# Fitting a nanobody to a charged helical surface

A surface that mixes acidic, basic and hydrocarbon side chains poses an awkward problem. A binder must cover the nonpolar patches without stranding charges away from water, and a group that attracts one residue may repel its neighbour. The helical site studied here, on 5-carboxymethyl-2-hydroxymuconate isomerase from Paracoccaceae, was such a surface.

Target sequence: MANVKFFIDAALMREKDAALDGLLAQTRALLCARLDIPEAACQFVAIGVRSLADQPAVNIEISLLPKPDRTAEKLRSLCEDARDIATRILSAHTAVRCAQLDAATYIAIK

Starting nanobody sequence: QVQLQESGGGLVQAGGSLRLSCAASGSTFGIRFMGWYRQAPGKQREFVAISMKETTIYAGSVKGRFTISRDNAKNTVYLQMNSLEPEDTAVYYCNVFVNLQNYWGQGTQVTVSA

Folding the sequences together gives this model.
Amino acid sequence: MANVKFFIDAALMREKDAALDGLLAQTRALLCARLDIPEAACQFVAIGVRSLADQPAVNIEISLLPKPDRTAEKLRSLCEDARDIATRILSAHTAVRCAQLDAATYIAIK
Amino acid sequence: QVQLQESGGGLVQAGGSLRLSCAASGSTFGIRFMGWYRQAPGKQREFVAISMKETTIYAGSVKGRFTISRDNAKNTVYLQMNSLEPEDTAVYYCNVFVNLQNYWGQGTQVTVSA
Repeated sequence: MANVKFFIDAALMREKDAALDGLLAQTRALLCARLDIPEAACQFVAIGVRSLADQPAVNIEISLLPKPDRTAEKLRSLCEDARDIATRILSAHTAVRCAQLDAATYIAIK
Repeated sequence: QVQLQESGGGLVQAGGSLRLSCAASGSTFGIRFMGWYRQAPGKQREFVAISMKETTIYAGSVKGRFTISRDNAKNTVYLQMNSLEPEDTAVYYCNVFVNLQNYWGQGTQVTVSA
């Protein structure tokens, strides 16, 4: 399971509209390959936001369930690659935040 | 600065195979990603395959038919294209991401006849 939200400055999102499908597809391909997740277990969205001009125009939030092989080192490497994909596609300073959810309390109705 | 030299394109019948290669030269220290994109007439350039340090990723339309590989000593990326279909006809572009910048080749034409 992975839930990925791209918070993208609204002006940048309009400017780069044609690149958004590729951003979502490449990032999903990365997460599915790196974390061994089926595509049906992922949700990816791009959300236009108003952001402060002195902060990254793109912020990616990744929520996932813990597994023994999802170490801090693996997740850090994943986040660096996700940041670089977005930087490459959107030509913008990108930040990434990844959080592991508590499997005992997490509820998803699909 | 990075210069990219692509080769291996051409005309092939459906069901056939081609192998593309792309060598990077110049300021190539620390290359993060090497990969392939393609652009068919009247369409946007789309992702085909990307080689990363720990992972390769593929567009869904080519997965299982195309294989990307990388020779880091030569800064060269390859795309083995099998079971080619007419819908694979496009200009294929090599892409390198290094020092937070994209570099693109001039493209090589791949044409798949029915």

Residues are numbered sequentially along each chain, not by an antibody scheme. All structures and effects on binding described here came from computation rather than experiment.

In the starting model, the nanobody's CDR1 loop placed Arg32 against target Asp81 and Asp84, while Phe33 lay across those acids, Ile85 and Arg88. From CDR2, Met52 covered target Leu30, Asp81 and Ile85, and Glu54 and Thr55 engaged Arg34. Phe97 and Asn102 of CDR3 met target Arg88, and framework Tyr37 hydrogen-bonded to both Gln26 and Arg88. Each mutant was made from, and compared with, the best design up to that point, called the working design.

## 1. F97Y and N102E

The CDR3 mutations F97Y and N102E together ranked better than the start and gave the new working design. Tyr97 rested on target Asp84 and Arg88, as phenylalanine had. Glu102 traded asparagine's hydrogen bond to the Arg88 backbone for a salt bridge with its side chain, and binder Phe47 gained contact with target Ala25. The charge pair was a plausible source of the improvement, but neither mutation was tested alone.

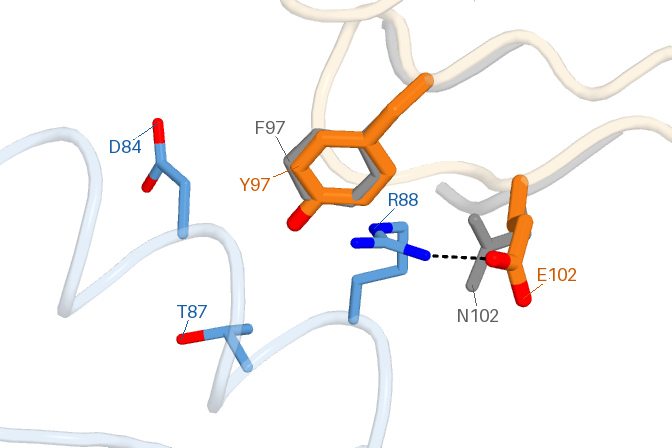
F97Y and N102E are shown near target Asp84, Thr87 and Arg88, with old side chains in gray, new ones in orange and target residues in blue. Here and below, any dashes link polar atoms that lie close in one sampled model; the text follows the consensus of the predictions, so the two can differ.

## 2. T55P

With T55P in CDR2, the mutant ranked far worse. Thr55 had leaned against target Arg34, but the proline mutant could not be placed on the target with confidence. Proline removes both the hydroxyl and the backbone NH and restricts the chain's shape, any of which might have upset this loop.

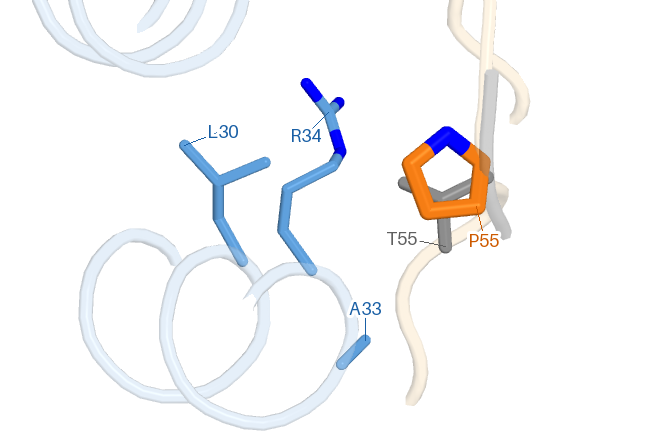
T55P is shown with target Leu30, Ala33 and Arg34.

## 3. Y58V

Y58V, further along CDR2, ranked worse and was dropped. Tyrosine and valine both only grazed target Ala29, so the contacts did not explain the loss.

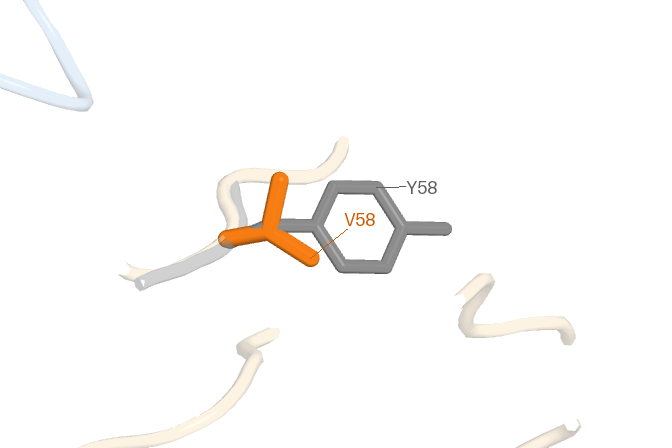
This view of Y58V has no target residue near enough to be drawn.

## 4. E54F

The CDR2 mutation E54F ranked better and joined the working design. Glu54 had formed a salt bridge with target Arg34 and a hydrogen bond to Ser77. Phe54 instead lay against Ser77, Glu80 and Asp81, with its backbone hydrogen-bonded to Asp81.

Its neighbours gained too: binder Lys53 paired with target Glu80, while Thr55 reached Leu30 and made its own backbone hydrogen bond to Asp81. Binder Arg32 lost its bridge to Asp81. Replacing a negative charge with a flat ring probably let the loop settle against this acidic stretch, which seemed to outweigh two lost salt bridges.

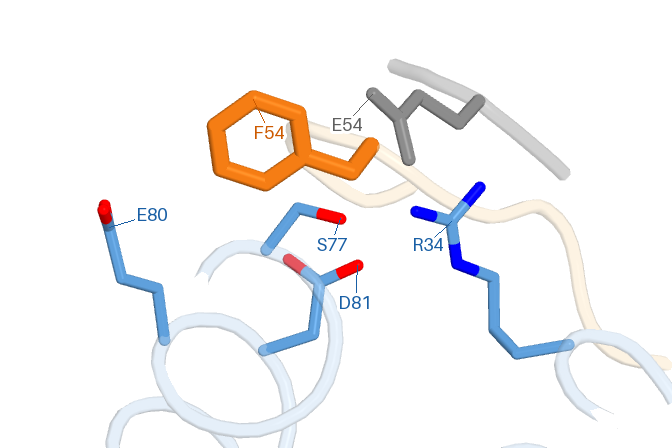
E54F is shown among target Arg34, Ser77, Glu80 and Asp81.

## 5. F33W

Enlarging the CDR1 ring with F33W produced a mutant that ranked far worse. Phe33 had touched target Asp84, Ile85 and Arg88; tryptophan kept only the first two. Binder Arg32 regained Asp81 and Tyr97 picked up Asp84, but Lys53 and Phe54 both lost Glu80, and the backbone bond from Phe54 to Asp81 disappeared. The extra bulk may have shifted the nanobody enough to unseat CDR2.

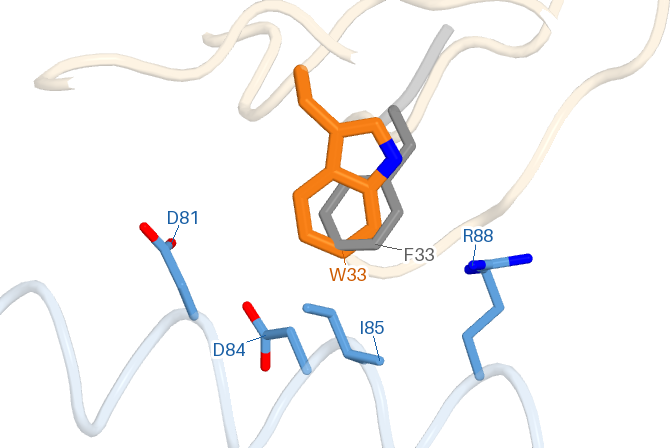
F33W is shown beside target Asp81, Asp84, Ile85 and Arg88.

## 6. R32Q and T55D

R32Q in CDR1, combined with T55D in CDR2, ranked far worse, and no reliable binding arrangement emerged. Arg32 had supplied a salt bridge to target Asp84. Thr55 had touched Leu30 and Arg34 and bonded to Asp81 through both backbone and side chain. The pair thus removed a positive charge from one acid and put a negative charge by another, though their separate effects remained unknown.

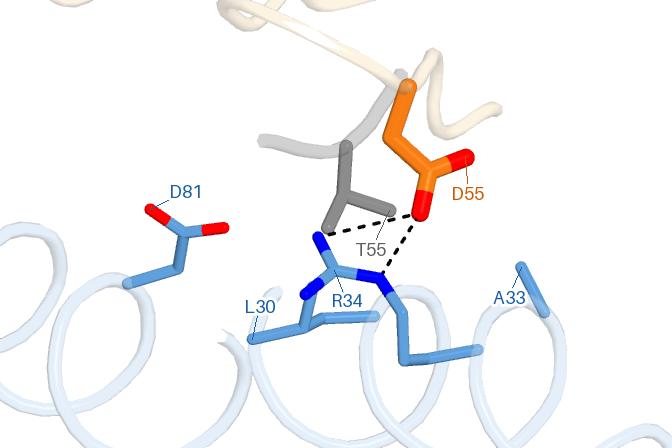
T55D is shown with target Leu30, Ala33, Arg34 and Asp81.

## 7. R32K and I50M

The mutant carrying R32K in CDR1 and I50M in CDR2 ranked worse. Lys32 preserved the bridge to target Asp84 but sat near the like-charged Arg83. Met50 left isoleucine's partner, Gln26, for Ile85 and Arg88.

Elsewhere, binder Phe33, Met52 and Phe54 gained target Asp81, Leu30 and Arg34, respectively. Against that, Met52 lost Ile85, Phe47 lost Ala25, and Lys53 lost its bridge to Glu80. Two conservative-looking mutations had reshuffled much of the interface, and neither could be singled out.

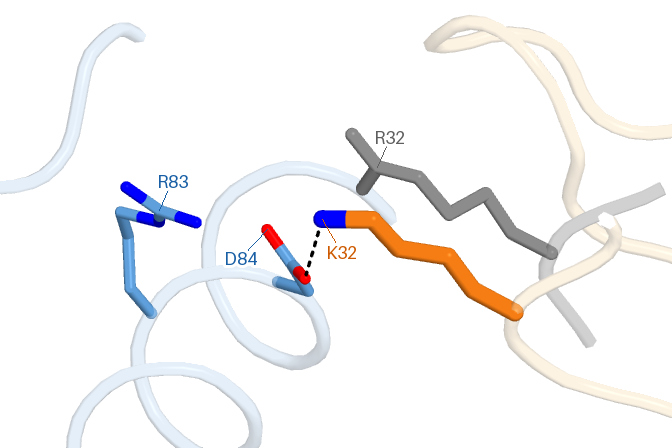
R32K is shown next to target Arg83 and Asp84.

## 8. Y97D

Y97D in CDR3 ranked about the same, so Tyr97 stayed. Aspartate lay against target Arg88 as tyrosine had, without forming a salt bridge. An aromatic ring was apparently dispensable here in this design.

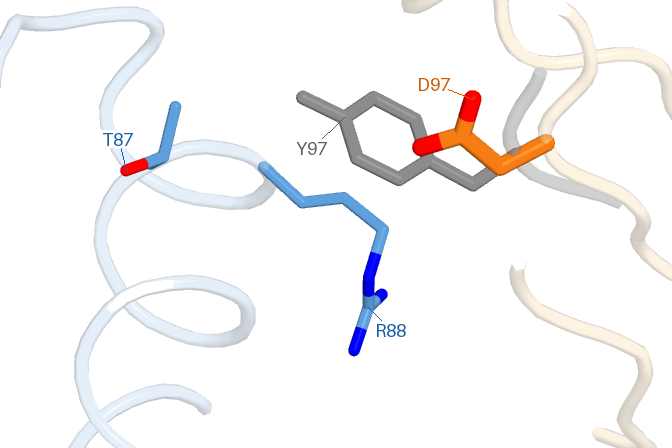
Y97D is shown near target Thr87 and Arg88.

## 9. T55Q and E102D

Pairing T55Q in CDR2 with E102D in CDR3 ranked far worse. Gln55 touched target Leu30, Ala33 and Arg34 and hydrogen-bonded to Arg34, but lost both of threonine's bonds to Asp81. Asp102 still met Arg88 but no longer formed the salt bridge, perhaps because it was one carbon shorter. Either loss could have mattered.

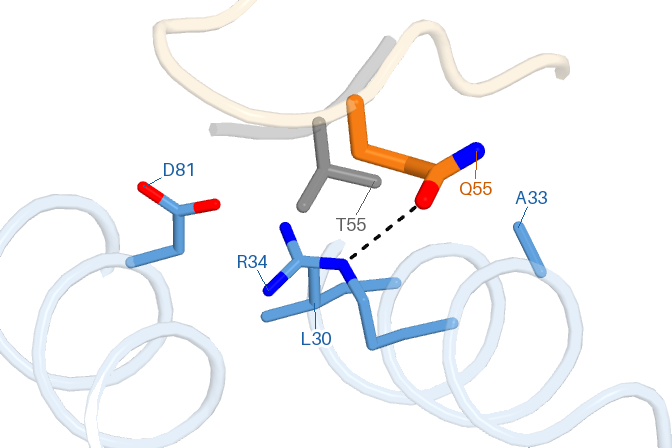
T55Q is shown among target Leu30, Ala33, Arg34 and Asp81.

## 10. F33D and M52A

F33D in CDR1 and M52A in CDR2 together ranked far worse, leaving the modelled complex too uncertain to read. Phe33 had covered target Asp84, Ile85 and Arg88, and Met52 had covered Asp81 and Ile85. Shrinking both may have left the nonpolar Ile85 without a partner, but the result did not condemn either mutation individually.

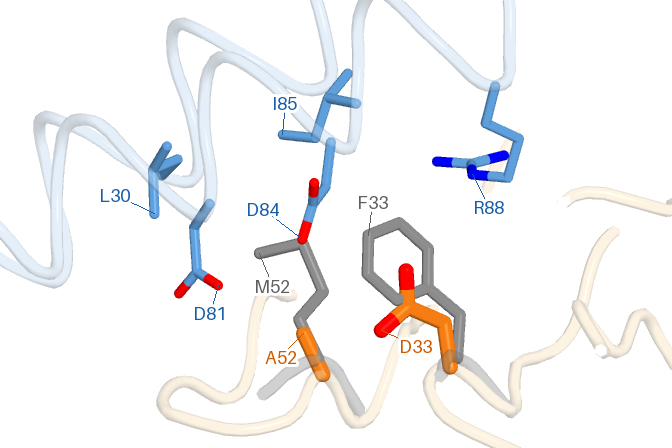
F33D and M52A, overlaid on the earlier design's pose, are shown with target Leu30, Asp81, Asp84, Ile85 and Arg88.

## 11. F33E

F33E in CDR1 ranked better and was carried forward. Glutamate gave up phenylalanine's packing on target Asp84 and Ile85, but stayed against Arg88 and added a salt bridge to it. That pairing apparently outweighed the nearby negative charge of Asp84. Unlike the aspartate mutant, this one had a longer acid and kept binder Met52 on Ile85; either difference might explain the contrast.

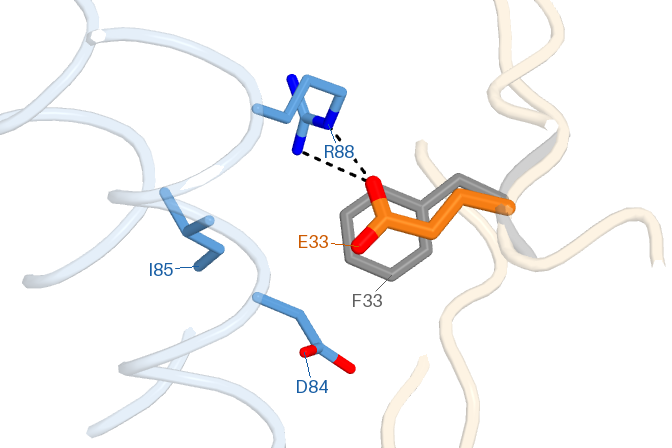
F33E is shown beside target Asp84, Ile85 and Arg88.

## 12. F54I

The mutant with F54I in CDR2 ranked far worse. Isoleucine touched only target Arg34, abandoning the ring's contacts with Ser77, Glu80 and Asp81. Binder Thr55 lost both bonds to Asp81 and exchanged its packing on Arg34 for a hydrogen bond. Hydrophobicity alone was evidently not enough, and a branched side chain may have lacked the shape to seat the loop.

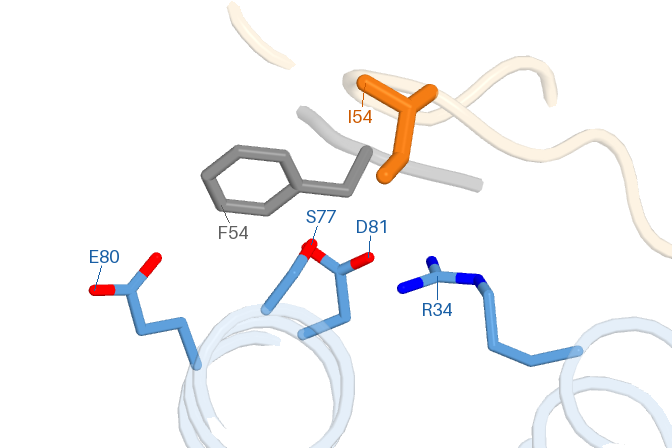
F54I is shown with target Arg34, Ser77, Glu80 and Asp81.

## 13. I50T and F54H

Two CDR2 mutations, I50T and F54H, jointly ranked far worse. His54 kept much of what phenylalanine had done, resting on target Ser77 and Asp81 and retaining the backbone bond, while it hydrogen-bonded to Glu80 instead of packing on it. Thr50 only brushed Gln26 and Arg88, where isoleucine had sat against Gln26, and binder Phe47 lost Ala25. Looser packing around position 50 could have been responsible, as could the smaller, more polar ring.

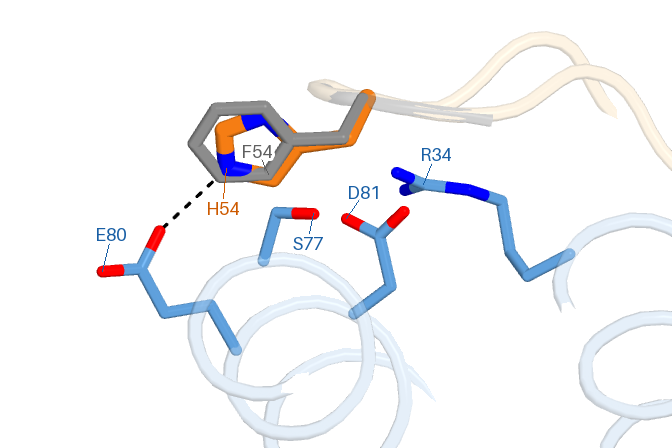
F54H is shown near target Arg34, Ser77, Glu80 and Asp81.

## 14. M52Y

M52Y in CDR2 ranked far worse and yielded no trustworthy placement on the target. Methionine had fitted against target Asp81 and Ile85. A rigid, bulky ring may not have fitted the space that its flexible chain occupied.

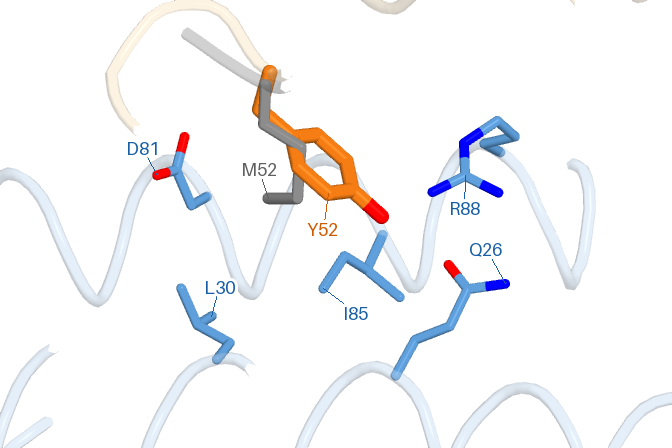
M52Y, overlaid on the earlier design's pose, is shown with target Gln26, Leu30, Asp81, Ile85 and Arg88.

## 15. Y97E

With Y97E in CDR3, the design ranked far worse. Both side chains lay against target Arg88, so the contacts gave no clear reason. Aspartate had been tolerated here, but before F33E was adopted. With binder Glu33 and Glu102 already paired to Arg88, a third acid may have added mostly repulsion, although glutamate's greater length could also have mattered.

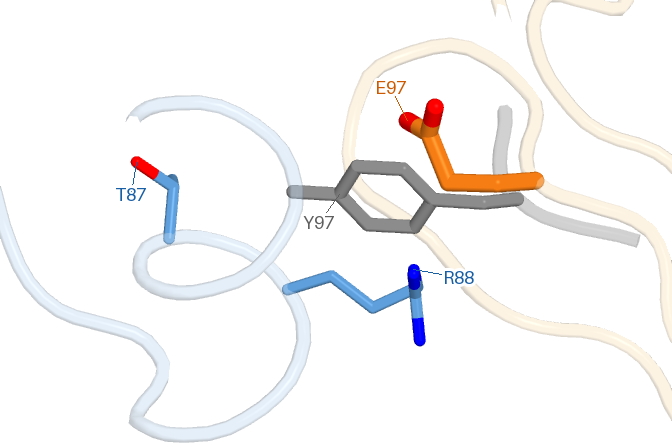
Y97E is shown next to target Thr87 and Arg88.

## 16. F54L

F54L in CDR2 ranked far worse. Leucine only skimmed target Arg34, Ser77 and Asp81, losing phenylalanine's packing and backbone bond. Binder Lys53 lost its bridge to Glu80, and Thr55 lost Leu30 and its backbone bond to Asp81. As with isoleucine, the whole loop appeared to loosen without the ring.

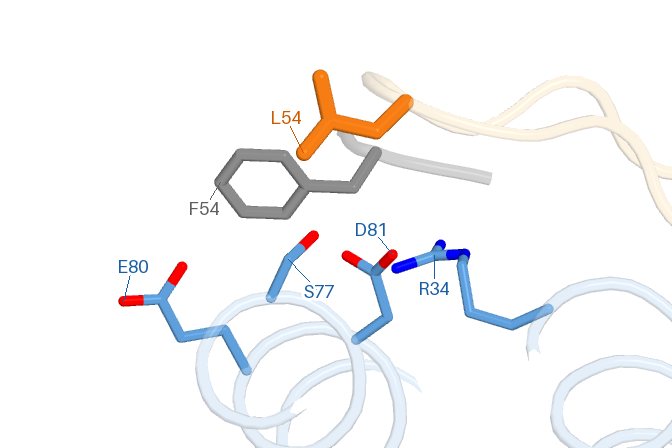
F54L is shown among target Arg34, Ser77, Glu80 and Asp81.

## 17. F54V and Y97F

The combination of F54V in CDR2 and Y97F in CDR3 ranked far worse. Phe97 kept tyrosine's contact with target Arg88, whereas Val54 scarcely reached Arg34, Ser77 and Asp81. Binder Thr55 gained a hydrogen bond to Arg34 but lost its backbone bond to Asp81. The resemblance to the isoleucine and leucine mutants pointed to position 54, though this mutant did not isolate it.

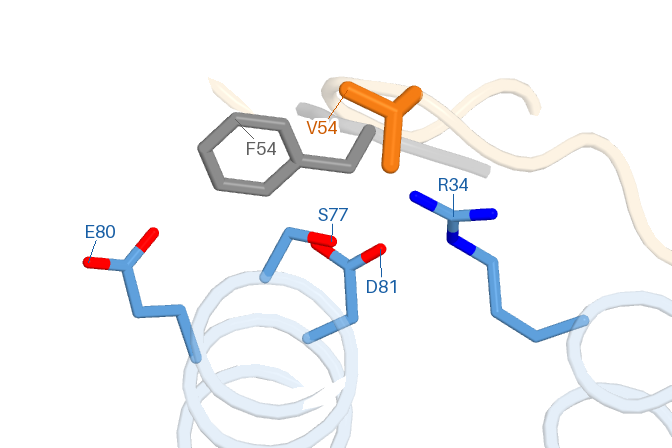
F54V is shown with target Arg34, Ser77, Glu80 and Asp81.

## What the target wants from a binder

The best design overall was mutant 11, which carried F33E, E54F, F97Y and N102E. It ranked far better than the start, and its interface was predicted with confidence.

Final nanobody sequence: QVQLQESGGGLVQAGGSLRLSCAASGSTFGIREMGWYRQAPGKQREFVAISMKFTTIYAGSVKGRFTISRDNAKNTVYLQMNSLEPEDTAVYYCNVYVNLQEYWGQGTQVTVSA

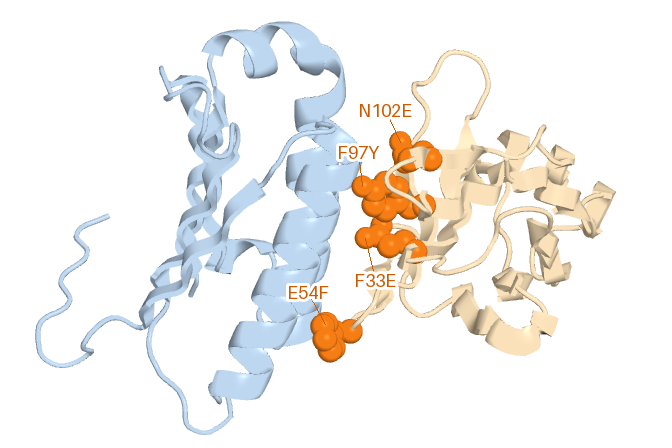
The whole final complex is shown with the target in pale blue, the binder in pale orange and side chains that differ from the start as orange spheres.

The predictions favored a CDR2 loop seated against target Ser77, Glu80 and Asp81. Phenylalanine was the best residue tried at binder position 54, flanked by Lys53 pairing with Glu80 and by the small, hydroxyl-bearing Thr55 bonding to Asp81. Flexible Met52 covered target Ile85, while binder Phe47, Ile50 and Ile57 packed around Gln26.

At target Arg88, the models favored glutamates at binder positions 33 and 102, with Tyr37 donating or accepting a hydrogen bond and an uncharged residue such as tyrosine at 97. Binder Arg32 supplied a positive partner for target Asp84. Both Arg32 and Glu33 tolerated a nearby like charge while making their salt bridges.

The predictions argued against branched aliphatic residues at binder position 54, tryptophan at 33, tyrosine at 52, proline at 55, valine at 58 and a further glutamate at 97. Mutants that replaced Arg32 or Ile50, or shortened Glu102, also ranked worse, but always alongside a second mutation, so those warnings were less certain.